Interviewer: What surface of the target does this nanobody cover?

Designer: A short strand and the neighbouring helices of the flagellar protein FlbD, from unclassified Candidatus Riflebacteria. Every structure and binding outcome here is predicted, and none is measured.

Interviewer: The target sequence is: MIKLARINGNPFYLNAELIEQIESSPDTVITLHTGKTVMVANSIQQVIHKIVCYKRRIHTHRIRRKKASGTVA

The starting nanobody is: QVQLVESGGGLVQAGGSLRLSCGASGTGVSILRGGWYRQASGKQRELVASIDSYGRTEYADSVKGRFTISRDNAKNTVYLQMNSLKPEDTAVYYCKAVLINEYTLRGYWGQGTQVTVSS

In silico complex, binder last:
């Protein structure tokens, strides 16, 4: 989950795995795999940074889980 | 330019194996998540296998135990290993991947590669 802000500034959480596209026109518009769109106050760079940080945390967790259990995630 | 290039399709006898490859190209782009879809003649496109940002995989019931999706981040490539192929697996196989770079995140489709399984 990543924390984003709606255009009105209200916070919400979004599962980054659902994101299919991000573009600026001029506001940041996130398109989900369902075709639904969400307009956010965050810049594209902010959204991408949050996704990269989210992926980094998951990668670290997967490495520890693999070492402890010997399963492939 | 960002693009997905599929390879590895072809004609194979039932019981045989093929490995499909889907390479992502473009400056600074990487695969966030990927998947393989197929469309048999006269049918709707269906999900075959997917791999997410966590490395978690999903498979259509019809291919479980026979197909394996994997990825190689160093080569920016997603693979589909198809074993124990059946005539029912005959279809055009499409790669789909969500690609990310400094300023963009977008889903792309490959052009498709024909897989034909003869009895």
């Amino acid at each position: 989950m990543i924390k984003l802000a709606r255009i009105n500034g209200n916070p919400f959480y979004l599962n980054a795995e659902l994101i299919e596209q991000i573009e600026s026109s001029p506001d940041t518009v996130i398109t989900l795999h369902t075709g639904k769109t969400v307009m956010v106050a965050n810049s594209i760079q902010q959204v991408i940074h949050k996704i990269v940080c989210y992926k980094r945390r998951i990668h670290t967790h997967r490495i520890r889980r693999k070492k402890a259990s010997g399963t492939v995630a | 330019q960002v693009q997905l290039v599929e390879s590895g399709g072809g004609l194979v006898q039932a019981g045989g194996s093929l490995r499909l490859s889907c390479g992502a190209s473009g400056t600074g782009v990487s695969i966030l998540r990927g998947g393989w879809y197929r469309q048999a003649s006269g049918k709707q496109r269906e999900l075959v296998a997917s791999i997410d940002s966590y490395g978690r995989t999903e498979y259509a019931d019809s291919v479980k135990g026979r197909f394996t999706i994997s990825r190689d981040n160093a080569k920016n490539t997603v693979y589909l290993q198809m074993n124990s192929l059946k005539p029912e697996d005959t279809a055009v196989y499409y790669c789909k991947a969500v690609l990310i770079n400094e300023y963009t995140l977008r889903g792309y489709w490959g052009q498709g590669t024909q897989v034909t399984v003869s009895s």

Numbering runs sequentially along each chain, without an antibody scheme. What does Thr104→Met/Gly107→Ala do in the binder's CDR3 loop?

Designer: Predicted binding is stronger, and this becomes the parent sequence. Residue 104 still only grazes target Ile48, and residue 107 keeps its backbone hydrogen bond to target Glu20. The contacts don't explain the gain, though alanine may stiffen the loop.

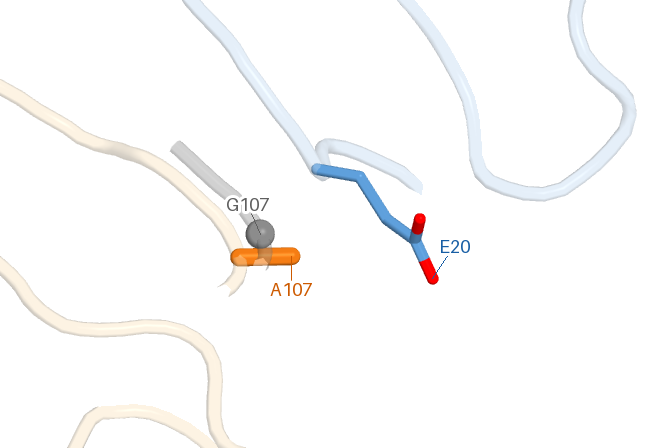
Gly107→Ala beside target Glu20, with the old side chain gray, the new one orange and target residues blue. The close-ups each come from a single predicted structure, whose polar contacts are dashed; the text goes by what most predictions agree on, which may be fewer bonds.

Interviewer: What about Ile31→Pro/Ser53→Gly/Leu105→Gly?

Designer: Predicted binding is far weaker, with no reliable placement of the nanobody. In the parent sequence, Ile31's backbone hydrogen-bonds to target Lys55, Ser53 bonds to target Glu17, and Leu105 rests against target Ile19, Glu20 and Ile22. The glycines remove contacting side chains and proline restricts the backbone, so any could contribute.

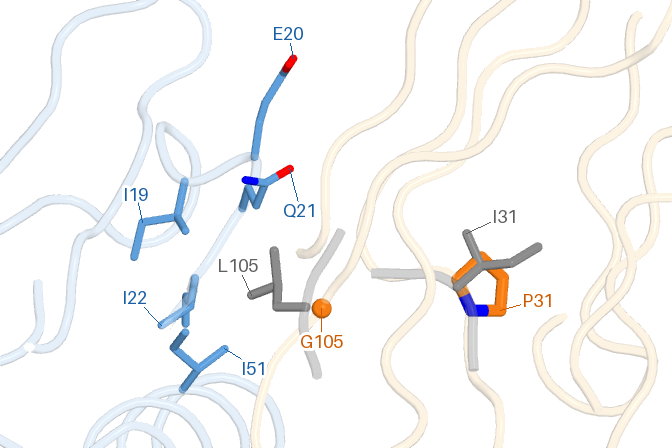
Leu105→Gly and Ile31→Pro overlaid on the parent pose, with target Ile19, Ile22 and Ile51.

Interviewer: And Glu102→Tyr/Leu105→Glu?

Designer: The modelled interface deteriorates sharply, leaving no trustworthy pose. Binder Glu102 only brushes target Ile48, so I suspect position 105, where glutamate would put a charge against the target's hydrophobic Ile19 and Ile22.

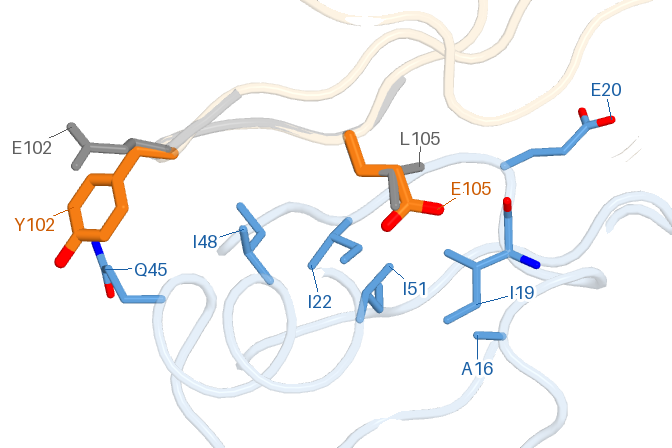
Leu105→Glu and Glu102→Tyr overlaid on the parent pose, with target Ile19, Ile22 and Ile48.

Interviewer: How does Gly55→Asp/Leu105→Trp fare?

Designer: Predicted binding is much weaker, and the binding geometry is uncertain. Binder Gly55, in CDR2, hardly reaches target Arg62. Tryptophan may be too bulky for leucine's place beside the target strand, but this trial cannot separate the substitutions.

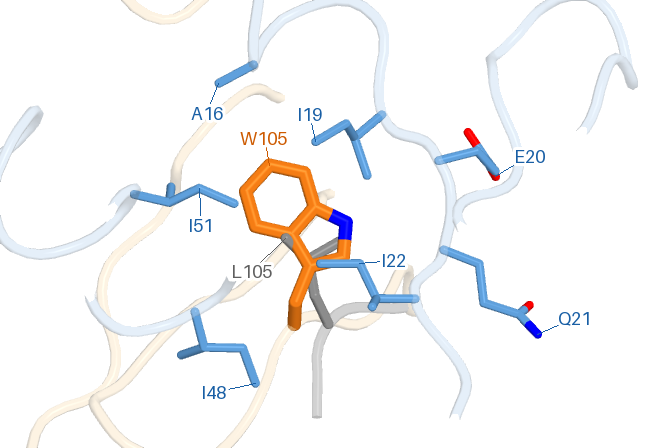
Leu105→Trp with target Ile19, Ile22, Ile48 and Ile51.

Interviewer: What happens with Ser53→Ala/Arg106→Thr?

Designer: The modelled interface deteriorates. Binder residue 53 trades its hydrogen bonds to target Glu17 for packing against target Lys55, while residue 106 stays marginal. Nearby contacts shift, and binder Ile100 loses its packing on target Ile51. A hydroxyl suits a carboxylate partner, so losing serine is a plausible cause.

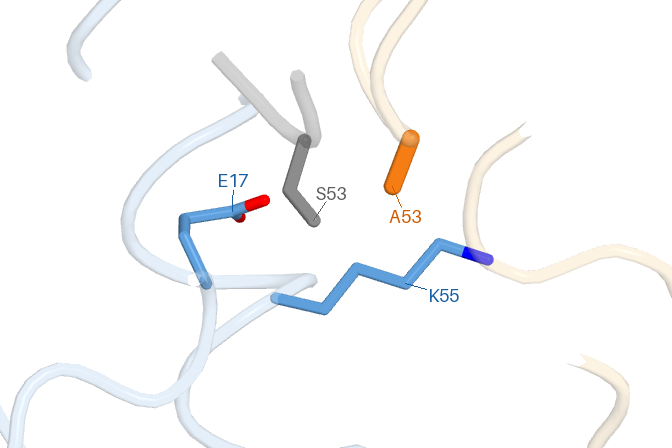
Ser53→Ala with target Glu17 and Lys55.

Interviewer: What comes of Glu58→Asn/Asn101→Gly/Tyr103→Leu?

Designer: The modelled interface improves, and all three join the parent sequence. Binder Tyr103 only skims target Ile44 and Ile48, whereas the smaller leucine settles against target Gln45. Binder residue 58 has no lasting target contact, and 101 remains peripheral. Elsewhere, binder Arg106 and Ala107 gain packing on target Gln21 and Glu20 respectively, though binder Ile31 loses its hydrogen bond. CDR3 may sit more snugly, but no single substitution can take the credit.

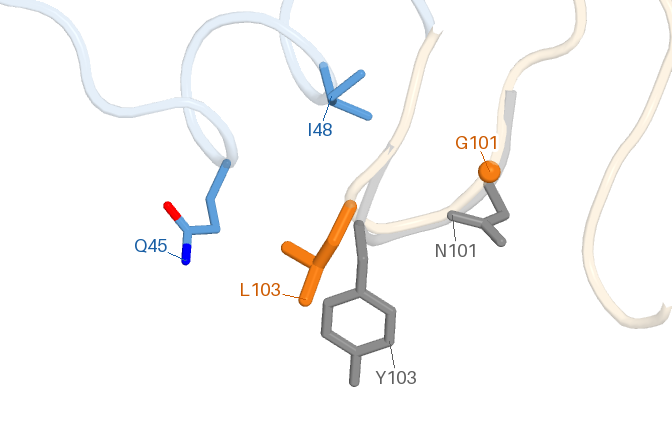
Tyr103→Leu and Asn101→Gly with target Gln45 and Ile48.

Interviewer: And Met104→Ser/Ala107→Gly?

Designer: Predicted binding is weaker. Residue 104 still grazes target Ile48, and Gly107 keeps the backbone bond to target Glu20 but loses alanine's packing there. That methyl group may matter, although position 104 changes too. New packing between binder Leu105 and target Ile48 does not compensate.

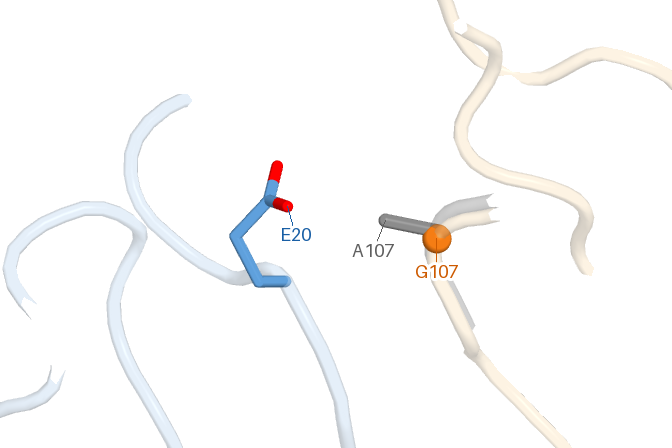
Ala107→Gly beside target Glu20.

Interviewer: What does Met104→Val/Leu105→Phe give?

Designer: Weaker predicted binding. Phe105 retains leucine's contacts, including the backbone bond to target Ile22, and also reaches target Gln21, Ile48 and Ile51. Binder residue 104 stays marginal. The contacts don't account for the loss; the ring may fit awkwardly, or valine may suit the loop less well.

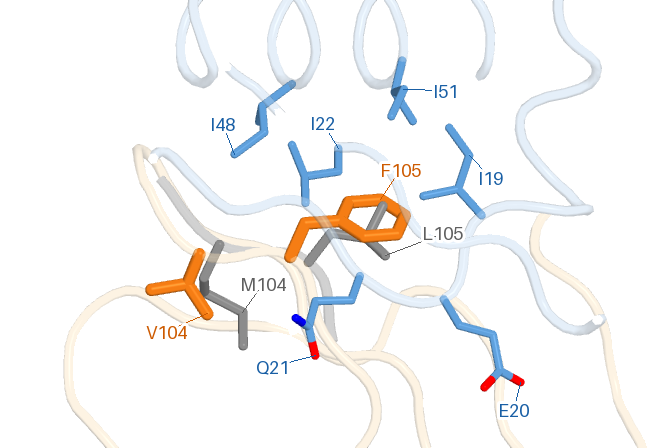
Leu105→Phe and Met104→Val with target Gln21, Ile22, Ile48 and Ile51.

Interviewer: How about Arg33→Thr/Ser53→Gly/Met104→His?

Designer: The modelled interface deteriorates severely, and no dependable pose emerges. In the parent sequence, CDR1's Arg33 forms a salt bridge with target Glu17 and hydrogen-bonds to the backbone of target Ala16, Glu17 and Ile19. Threonine lacks that charge and reach, and Gly53 removes another side chain that bonds to target Glu17. These losses probably outweigh the change at peripheral position 104.

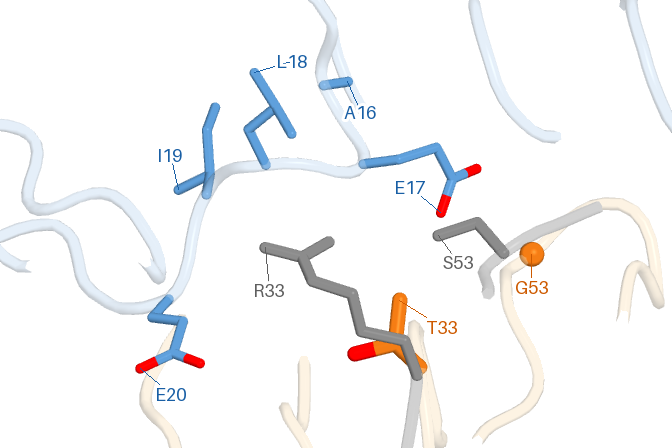
Arg33→Thr and Ser53→Gly with target Ala16, Glu17 and Ile19.

Interviewer: What follows from Val98→Ile/Leu105→Arg?

Designer: Predicted binding is far weaker, without a credible bound arrangement. Binder Val98 makes only glancing contact with target Ile19 and Glu20. Arg105 would bring charge among the target's isoleucines, as glutamate would, which suggests that neither sign suits this spot.

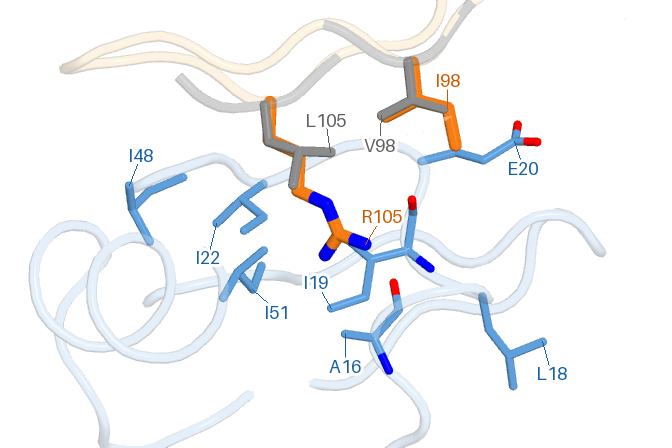
Leu105→Arg and Val98→Ile overlaid on the parent pose, with target Ile19, Glu20 and Ile22.

Interviewer: And Tyr54→Val/Leu103→Phe/Leu105→Phe?

Designer: The modelled interface deteriorates greatly. Binder Tyr54 lies against target Glu17, Tyr54 and Ile58, and hydrogen-bonds to that target tyrosine. Valine keeps only the Ile58 packing and a backbone bond to target Arg62. Binder Phe103 still meets target Gln45, and Phe105 again adds contacts. Losing the binder's tyrosine probably hurts, though either phenylalanine may too.

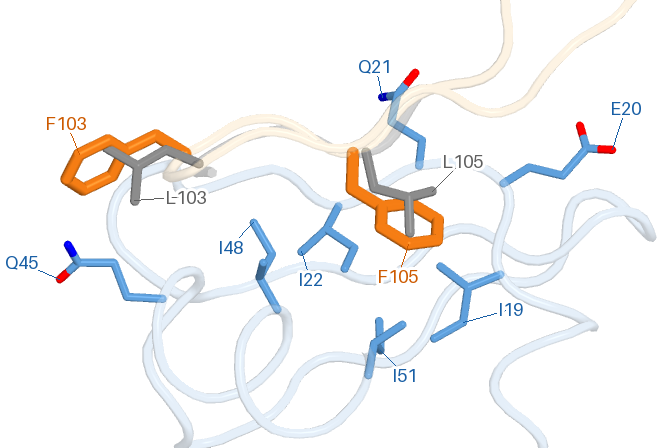
Leu105→Phe and Leu103→Phe with target Ile19, Ile22, Gln45 and Ile51.

Interviewer: Where does Gly101→Phe/Ala107→Leu lead?

Designer: To much weaker predicted binding, which the contacts leave unexplained. Residue 101 still skims target Ile48, Leu107 keeps its bond and packing with target Glu20, and binder Ile31 even regains its bond to target Lys55. Larger side chains may strain CDR3.

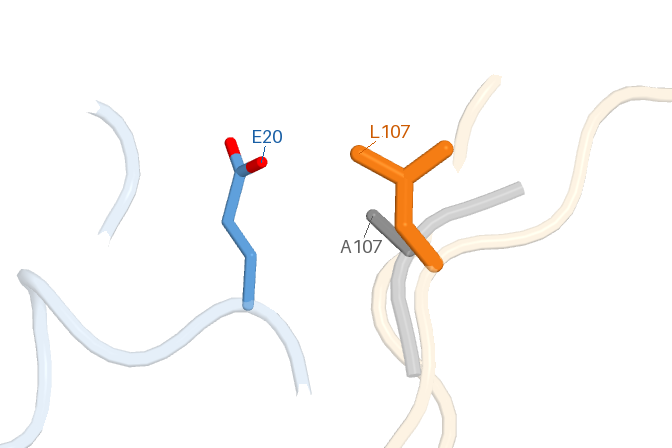
Ala107→Leu beside target Glu20.

Interviewer: What about Arg33→Thr/Tyr54→Asn/Ile100→Asn?

Designer: Predicted binding is far weaker, and the nanobody cannot be placed reliably. Short polar residues replace the arginine paired with target Glu17, the ring against target Tyr54 and Ile58, and the isoleucine covering target Ile48 and Ile51. All three binding loops change, so the cause may be shared.

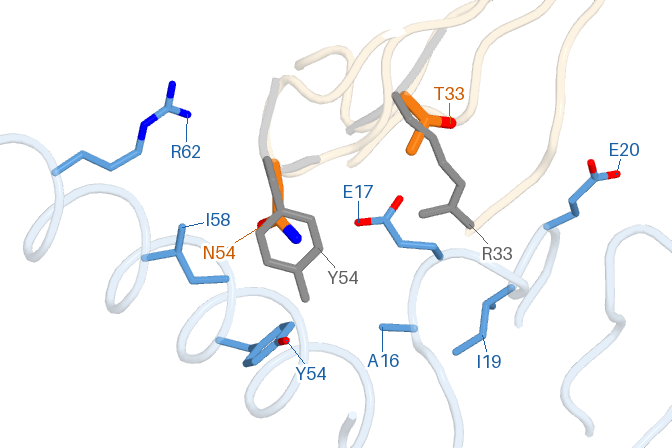
Arg33→Thr and Tyr54→Asn overlaid on the parent pose, with target Glu17, Tyr54 and Ile58.

Interviewer: How does Tyr54→Ile/Lys96→Trp/Leu105→Phe turn out?

Designer: The modelled interface deteriorates drastically, with no convincing pose. Tryptophan cannot reproduce binder Lys96's salt bridge to target Glu20. But the binder also loses its tyrosine ring and the leucine beside the target strand, so the bridge's own value is unresolved.

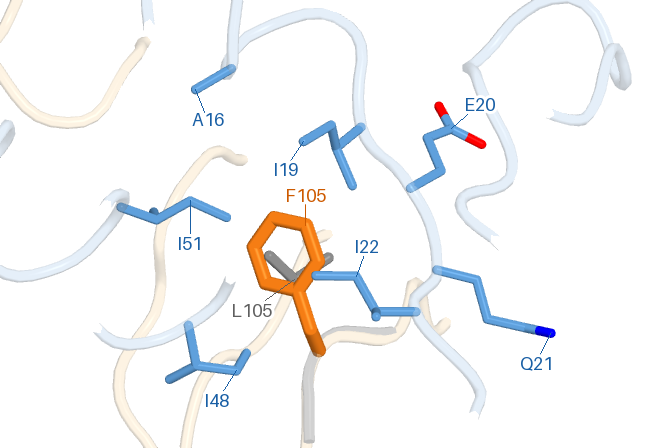
Leu105→Phe overlaid on the parent pose, with target Ile19, Glu20 and Ile22.

Interviewer: And Leu32→Ser/Asp52→Gly/Tyr54→Phe?

Designer: Predicted binding is weaker. Removing Asp52 should ease repulsion with target Glu17, yet binder Arg33 loses its salt bridge to that residue and its bond to target Ala16. Ser32 gives up leucine's packing on target Ile51 and Lys55. Phe54 still lies against target Tyr54 and Ile58, but the hydrogen bonds to target Tyr54 and Arg62 disappear. These losses seem to outweigh any relief.

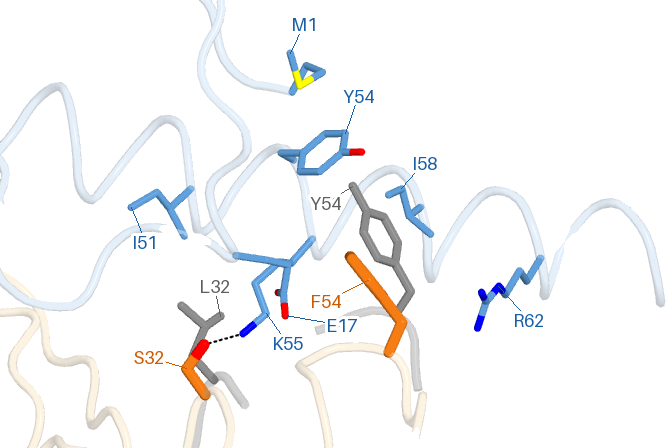
Tyr54→Phe and Leu32→Ser with target Glu17, Ile51, Tyr54, Lys55 and Ile58.

Interviewer: What happens with Gly34→Ala/Gly55→Asp?

Designer: The modelled interface improves, and both substitutions are kept. Residue 34 has no persistent target contact before or after, and residue 55 still only brushes target Arg62, so the contacts offer no clear reason. Alanine may steady CDR1, and aspartate may attract that arginine from a distance. Its acceptance here also points to Trp105 as the likelier problem in the earlier Asp55 trial.

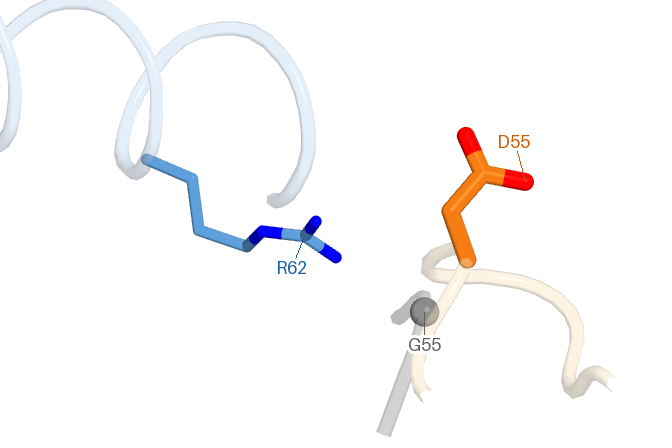
Gly55→Asp beside target Arg62.

Interviewer: Which design is best overall?

Designer: The one carrying Gly34→Ala/Gly55→Asp/Glu58→Asn/Asn101→Gly/Tyr103→Leu/Thr104→Met/Gly107→Ala. Its predicted binding is far stronger than the starting nanobody's, and its interface is modelled with confidence.

Its sequence is: QVQLVESGGGLVQAGGSLRLSCGASGTGVSILRAGWYRQASGKQRELVASIDSYDRTNYADSVKGRFTISRDNAKNTVYLQMNSLKPEDTAVYYCKAVLIGELMLRAYWGQGTQVTVSS

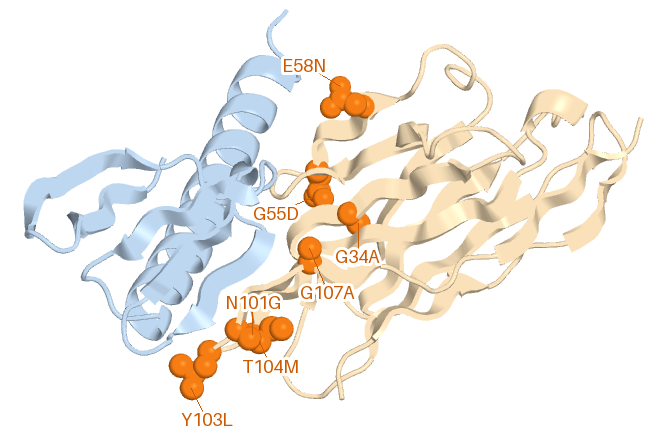
The final complex, with the target pale blue, the binder pale orange and side chains that differ from the start as orange spheres.

Interviewer: So what does this target want from a binder?

Designer: The predictions favor polar partners for its glutamates: binder Arg33 and Ser53 supply a positive charge and a hydroxyl to target Glu17, while binder Lys96 pairs with target Glu20. They also favor CDR3 lying along the target strand, with backbone bonds from binder Leu105 to target Ile22 and from binder Ala107 to target Glu20.

Along the helical surface, the preferred design puts aliphatic side chains at binder positions 32, 100 and 103, and a tyrosine at 54 against target Tyr54 and Ile58. Small residues appear to suit binder positions 101 and 107.

Since the substitutions come in groups, each preference is an inference. The predictions argue against stripping the partners of target Glu17, removing the binder's ring at 54, or enlarging 101 and 107 together. Most consistently, they favor a medium-sized hydrophobic leucine at binder position 105: every variant with glycine, a charge or an aromatic ring there has weaker predicted binding, even when it makes more contacts.